# Replacements in a nanobody against a TrkA-C domain

The nanobody covers a mostly helical surface of a TrkA-C domain-containing protein from Prevotellaceae, where leucine, isoleucine and phenylalanine side chains lie among polar and charged ones.

Target: MSSSWFIVLGEMSVLFICLYWYLQHNHERKFAVVIEHDSIEGLTLGKVEELISRRFVVREIRLADSSNCIVHPDDDTVLHHGDHLLIQARPHEIEPIIAFLGQRENTTK

Starting nanobody: QVQLQESGGGLVQAGGSLRLSCAASGSSSSRQLFTWYRQAPGKQREWVATMLSDGDTNYASSVEGRFTLSRDNAKNTVYLQMNSLKPEDTAVYYCNLYWDLTYYWGQGTQVTVSS

Modelled complex:
């Protein structure tokens, strides 16, 4: 291989690393949280979103008292202790959201 | 730096009333979640009541109808009016604030209800 080929491979590697970093920094992730703080009991989803004041989406809620699942819940949905929320958020927002709501659900299933 | 100052605890006869106060300093009065908890000796901390900065409230079933939350936004203070007190209400009462992605705790105030 010529030395020009090694330079091209080096430049492509830097661009790929930069793109990977950019995508990881900005790419939203899905995670599950179980509501374990009693202070959250009875709040609507809209109020929780206002309190956190960060960009995230609750995709699904699996109700604690049934096997029912609410897909694309609206802001009027009332939250209860033991509900499982599927949330989509940017990586740096995950830990504050978990700390507010309760406990990250084990995702090894 | 956010600080919570609780007051209003004490000794009261069963059937009596007390009003607890929790004053927050160092935070804005918007997007707050104020919560009262209580803890009796040897027991787990129990949720009592929650108030949002817009005035919405929720109560634990054990206190609903007897305890009332109110707030004074100008003073950034939440009040817990406790009526018809029972010996079971004896505990250290803690004020908790969620604001700006952080939970803050008061030091607690003792409430003792004699039979």
């Amino acid at each position: 291989m010529s030395s020009s080929w090694f330079i091209v491979l080096g430049e492509m590697s830097v661009l790929f690393i930069c793109l990977y970093w950019y995508l990881q920094h900005n790419h939203e992730r899905k995670f599950a949280v179980v509501i374990e703080h009693d202070s959250i009991e009875g709040l609507t989803l809209g109020k929780v979103e206002e309190l956190i004041s960060r960009r995230f989406v609750v995709r699904e809620i699996r109700l604690a008292d049934s096997s029912n699942c609410i897909v694309h819940p609206d802001d009027d949905t009332v939250l209860h202790h033991g509900d499982h929320l599927l949330i989509q958020a940017r990586p740096h927002e995950i830990e504050p959201i978990i700390a507010f709501l309760g406990q990250r659900e084990n995702t090894t299933k | 730096q956010v600080q919570l100052q609780e007051s209003g605890g004490g000794l009261v006869q069963a059937g009596g009333s007390l009003r607890l106060s929790c004053a927050a300093s160092g935070s804005s009065s918007s997007r707050q979640l104020f919560t009262w908890y209580r803890q009796a000796p040897g027991k787990q901390r129990e949720w009592v009541a929650t108030m949002l900065s817009d005035g919405d409230t929720n109560y634990a079933s054990s206190v609903e109808g007897r305890f009332t939350l109110s707030r004074d936004n100008a003073k950034n203070t939440v009040y817990l009016q406790m009526n018809s007190l029972k010996p079971e209400d004896t505990a250290v009462y803690y004020c908790n604030l969620y604001w700006d992605l952080t939970y803050y705790w008061g030091q607690g105030t003792q409430v003792t209800v004699s039979s």

All structures here are models, and every effect on binding is predicted from them rather than measured. Numbering runs sequentially along each chain, without an antibody scheme. Each candidate is built on the working design, the best so far, and compared with it.

## L33F

L33F makes predicted affinity fall sharply. Leu33, in the binder's CDR1, rests against target Leu43, Leu51 and Phe100, whereas the phenylalanine candidate has no reliable placement. The ring is also hydrophobic but may be too bulky here.

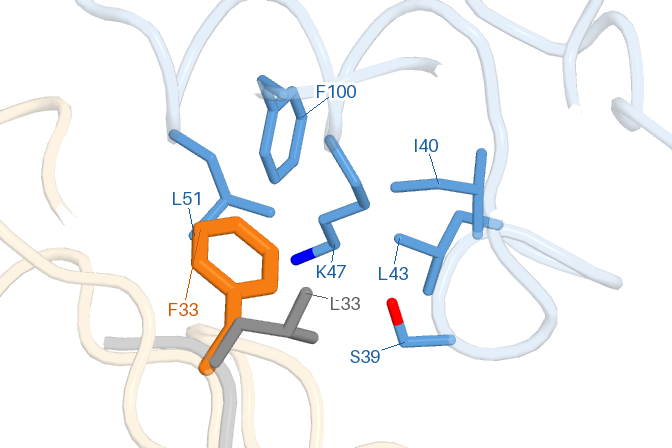
L33F overlaid on the earlier pose near target Leu43, Leu51 and Phe100, with the old side chain gray, the new one orange and target residues blue. The close-ups each come from a single predicted structure, whose polar contacts are dashed; the discussion ignores those that don't recur across predictions.

## R31S + Y103F

Predicted affinity falls steeply with R31S + Y103F. Binder Arg31 (CDR1) touches and hydrogen-bonds to target Ser53, while binder Tyr103 (CDR3) lies against target Phe100 and bonds to its backbone. The replacements remove arginine's reach and tyrosine's hydroxyl. The pose becomes uncertain, and either loss could be responsible.

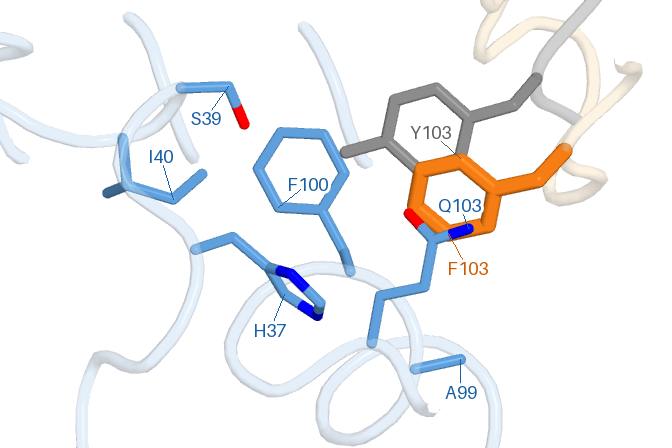
Y103F beside target His37, Ala99 and Phe100.

## Q32A + L101F

With Q32A + L101F, predicted affinity falls. Binder Gln32 (CDR1) only grazes target Leu51, but binder Leu101 (CDR3) fits against target Ile52 and Arg54. No dependable pose emerges. A poorly fitting ring at 101 is plausible, though the alanine may contribute.

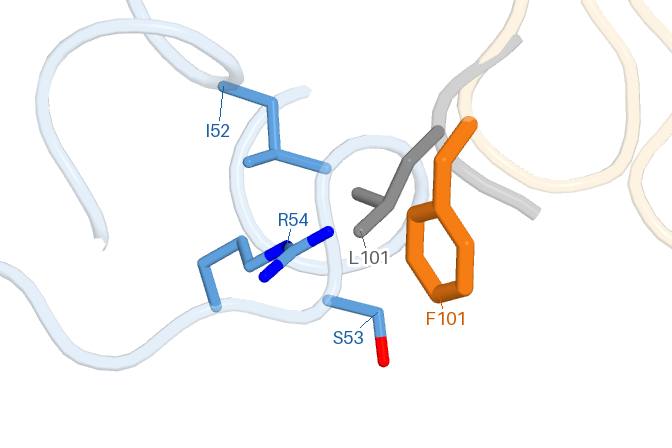
L101F beside target Ile52, Ser53 and Arg54.

## Y98L

Y98L brings a large fall in predicted affinity. Tyr98, in the binder's CDR3, presses against target Leu51 and Phe100; with leucine, the complex cannot be placed with confidence. Hydrophobicity alone seems insufficient without a broad, flat ring.

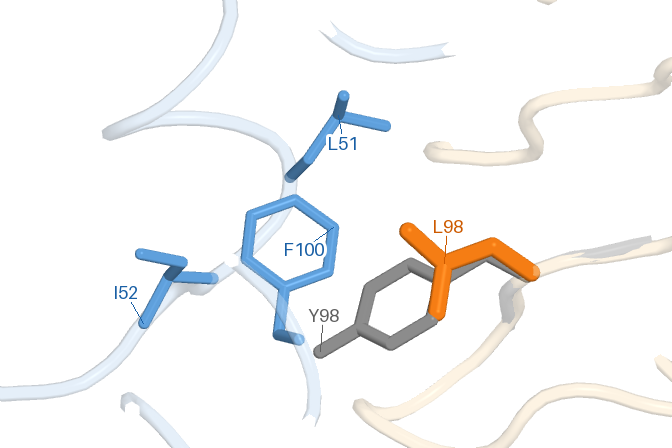
Y98L beside target Leu51, Ile52 and Phe100.

## L101R + Y103Q

For L101R + Y103Q, predicted affinity falls a long way. The binder gains a positive charge where its leucine met target Ile52 and Arg54, and loses the ring that met target Phe100. Repulsion or lost packing could explain the unresolved pose.

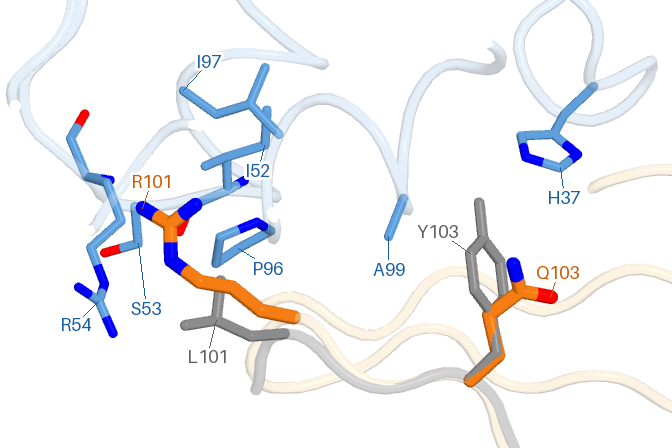
L101R + Y103Q overlaid on the earlier pose near target His37, Ile52, Arg54 and Pro96.

## L52A

Predicted affinity rises with L52A. Binder Leu52 (CDR2) touches target Leu43 and Lys47, while alanine keeps only Lys47. The contacts do not explain the gain, though a smaller side chain may ease crowding. The working design now carries L52A.

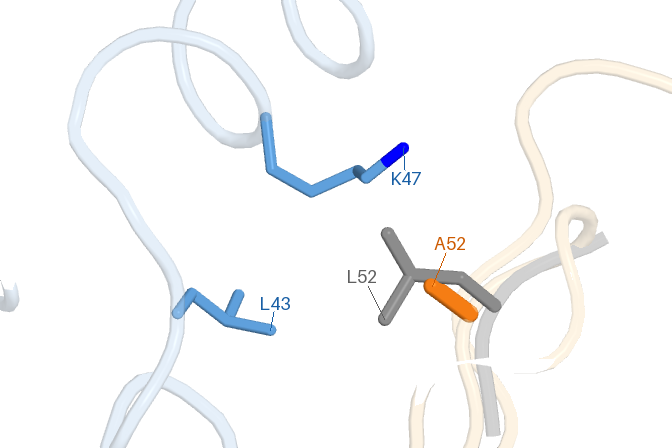
L52A beside target Leu43 and Lys47.

## L101V

L101V causes predicted affinity to fall markedly. In the working design, binder Leu101 reaches target Pro96 as well as Ile52 and Arg54. Valine retains only Pro96, suggesting that it is too short to span this patch.

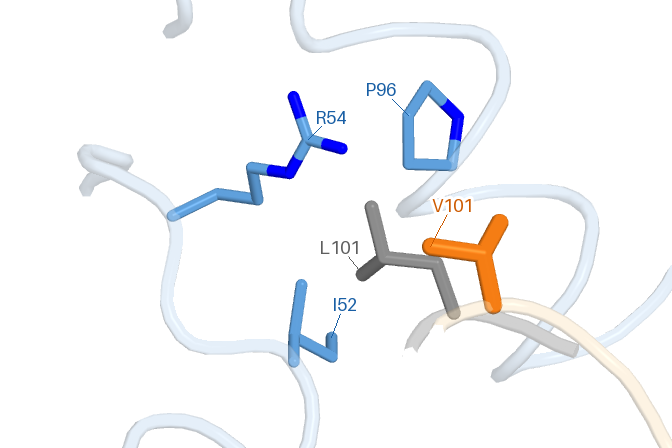
L101V beside target Ile52, Arg54 and Pro96.

## Q32Y + T50R

Predicted affinity falls heavily for Q32Y + T50R. Binder Tyr32, like glutamine, just brushes target Leu51. In CDR2, binder Thr50 scarcely meets target Ser39, whereas arginine lies against Ser39 and Leu43 and hydrogen-bonds to the backbone of Ser39 and Glu41. Meanwhile, binder Leu33, framework Trp47 and Asn58 lose target Leu43, Glu41 and Gly42, respectively. The arginine may displace its neighbours, although its effect is not isolated.

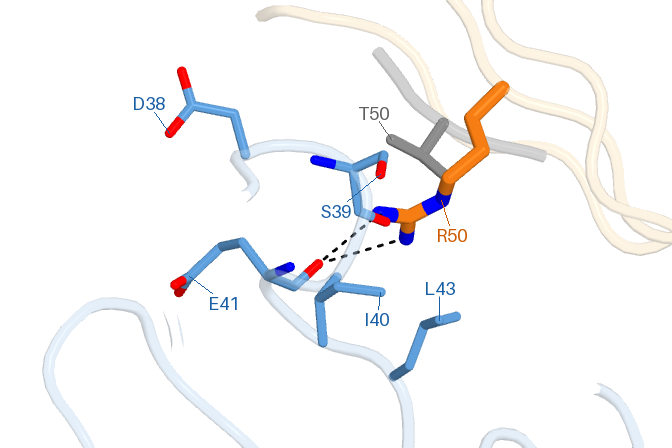
T50R beside target Ser39, Glu41 and Leu43.

## Y103H

With Y103H, the fall in predicted affinity is large. The working design's Tyr103 hydrogen-bonds to target His37 in addition to its packing and backbone bond at Phe100. Histidine leaves the pose unsettled, perhaps because its smaller ring cannot combine that packing with tyrosine's reach.

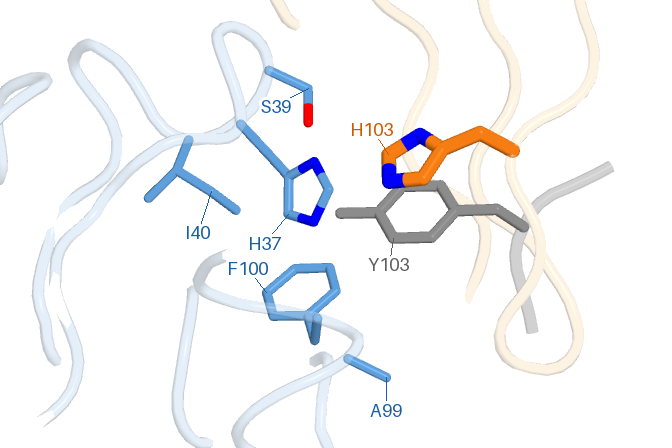
Y103H beside target His37, Ala99 and Phe100.

## L33N + L101V

L33N + L101V sends predicted affinity falling far, and no trustworthy pose results. Binder Asn33 would present a polar amide to target Leu43, Leu51 and Phe100. Valine at 101 is already costly alone, so the asparagine's share is unknown.

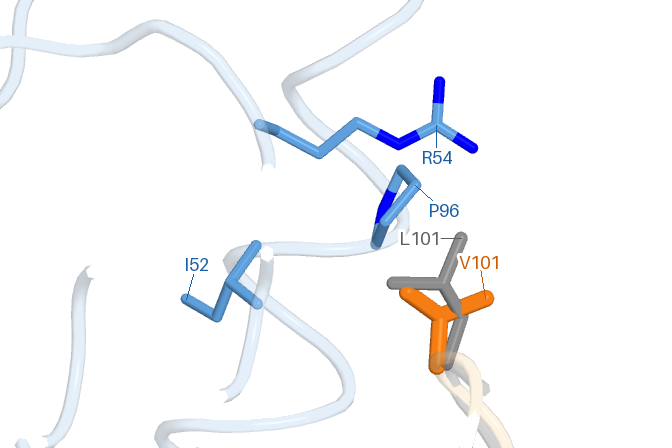
L101V overlaid on the earlier pose near target Ile52, Arg54 and Pro96.

## Y98R

Predicted affinity falls sharply under Y98R. The binder's ring against target Leu51 and Phe100 gives way to a flexible, charged chain, and the placement becomes unreliable. This nonpolar patch probably offers little compensation for burying a charge.

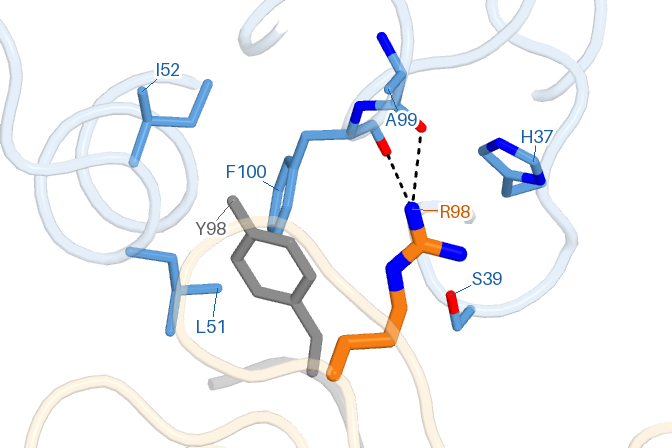
Y98R beside target Leu51, Ile52 and Phe100.

## Y98M + Y103P

Together, Y98M + Y103P produce a steep fall in predicted affinity. Binder Met98 keeps target Phe100 but loses Leu51, and binder Pro103 holds none of tyrosine's contacts. Binder Asp100 gains a salt bridge to target Arg54, and binder Leu101 now touches target Phe100, but these apparently cannot offset losing both rings.

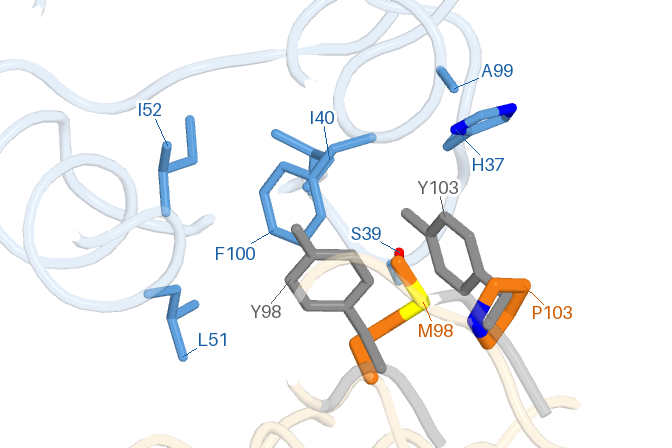
Y98M + Y103P beside target His37, Leu51 and Phe100.

## T50K + Y103N

For T50K + Y103N, predicted affinity falls greatly. Binder Lys50 reaches much further than threonine, touching target Ser39 and Leu43 and bonding to the backbone of Asp38, Ser39 and Glu41. Binder Asn103 makes no lasting contact, however, and binder Leu33, Thr35 and Asn58 lose target Phe100, Ser39 and Gly42, respectively. Either replacement could drive the decline.

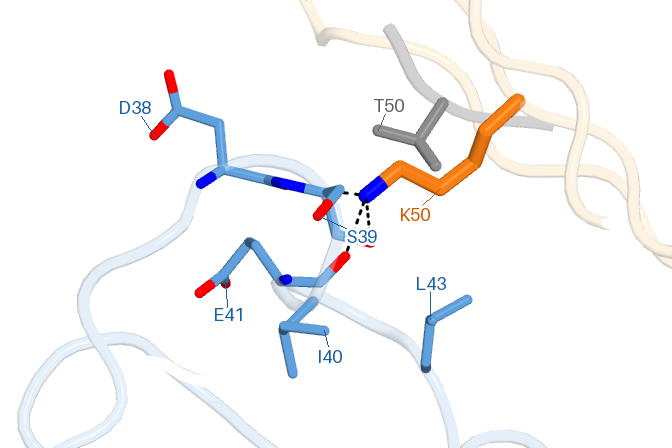
T50K beside target Asp38, Ser39, Glu41 and Leu43.

## D56W + Y98F

D56W + Y98F makes predicted affinity rise. Binder Asp56 (CDR2) hardly reaches target Lys47, whereas tryptophan lies across target Gly42 and Leu43. Binder Phe98 preserves the packing against target Leu51 and Phe100, so the hydroxyl appears dispensable.

Nearby, binder Trp47 shifts from target Glu41 to Ser39, and binder Thr50 settles against Ser39 and bonds to its backbone. Binder Ala52 and Asn58 release target Lys47 and Gly42, respectively. Tryptophan's broad nonpolar face may supply the gain, but neither replacement is tested alone. Both join the working design.

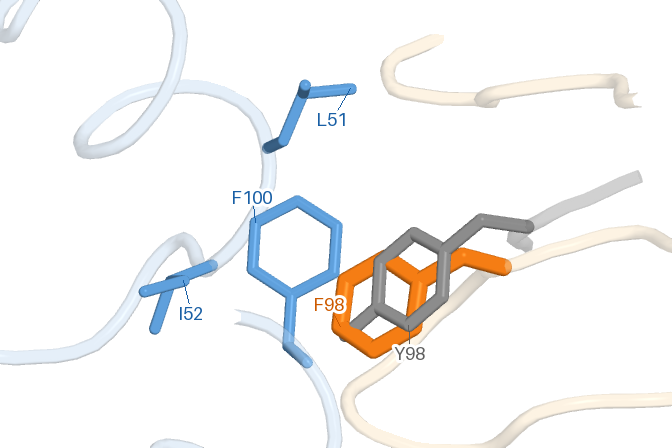
Y98F beside target Leu51, Ile52 and Phe100.

## N58R

With N58R, predicted affinity rises. Asn58, in the binder's CDR2, hydrogen-bonds to the backbone of target Glu41. Arginine keeps that bond, adds one to the Asp38 backbone and rests against Glu41. Its length and hydrogen-bond donors likely suit this acidic stretch, outweighing the loss of binder Trp47's packing and Thr50's bond at target Ser39. N58R is carried forward.

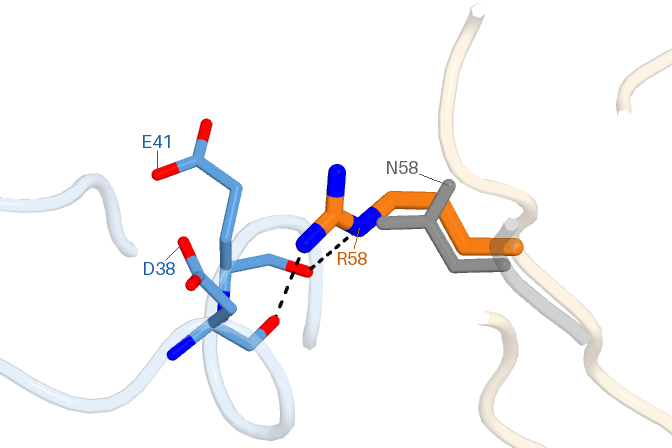
N58R beside target Asp38 and Glu41.

## Q32W + T50H

Predicted affinity falls substantially with Q32W + T50H. Binder Trp32 still only skims target Leu51. Binder His50 keeps threonine's contact with target Ser39, adding Leu43 and a bond to the Glu41 backbone. Binder Arg31 also bonds to the target Glu50 backbone, and binder Tyr37 touches target Asp38 and bonds to its backbone.

Yet binder Thr35, Trp47 and Trp56 lose target Ser39, Asp38 and Gly42, respectively. Bulk at 50 again seems to disturb neighbouring contacts, though a contribution from Trp32 cannot be excluded.

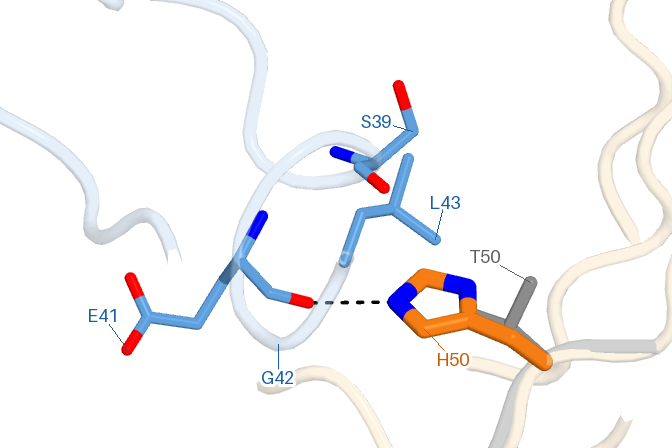
T50H near target Ser39, Glu41, Gly42 and Leu43, with the earlier binder overlaid on the new pose.

## What this target wants

The best design carries L52A + D56W + N58R + Y98F. Its predicted affinity is far above the start's, and its interface is modelled with confidence.

Final nanobody: QVQLQESGGGLVQAGGSLRLSCAASGSSSSRQLFTWYRQAPGKQREWVATMASDGWTRYASSVEGRFTLSRDNAKNTVYLQMNSLKPEDTAVYYCNLFWDLTYYWGQGTQVTVSS

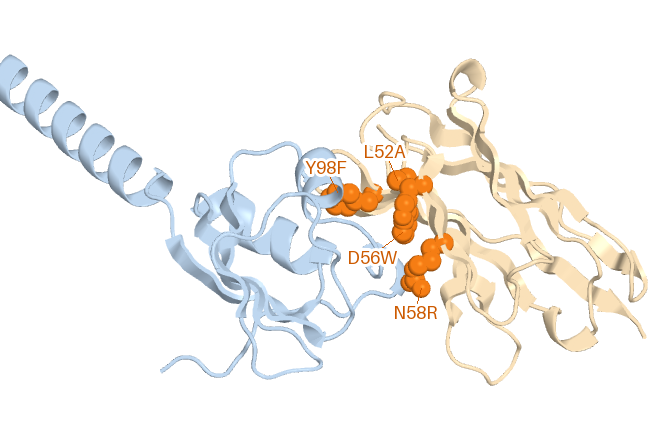
The whole final complex, with the target pale blue, the binder pale orange and side chains that differ from the start as orange spheres.

The predictions favor a closely fitted hydrophobic centre. Target Leu51 and Phe100 take leucine at binder position 33 and a phenylalanine or tyrosine ring at 98. Binder 103 favors tyrosine, which combines packing with a backbone bond at target Phe100, and binder 101 favors leucine to span target Ile52, Arg54 and Pro96.

In the binder's CDR2, the predictions favor a small residue at 52, arginine at 58 for the target's Asp38 and Glu41 backbone and, less certainly, tryptophan at 56 over target Gly42 and Leu43. In the final model, binder Arg31 bonds to target Ser53 and binder Asp100 pairs with target Arg54, though neither is tested alone.

The predictions argue against enlarging binder Leu33, shortening Leu101, removing the ring at 98 or replacing Tyr103. They also discourage bulk at binder 50, although that evidence comes only from paired replacements, in which new hydrogen bonds arrive as neighbouring contacts disappear.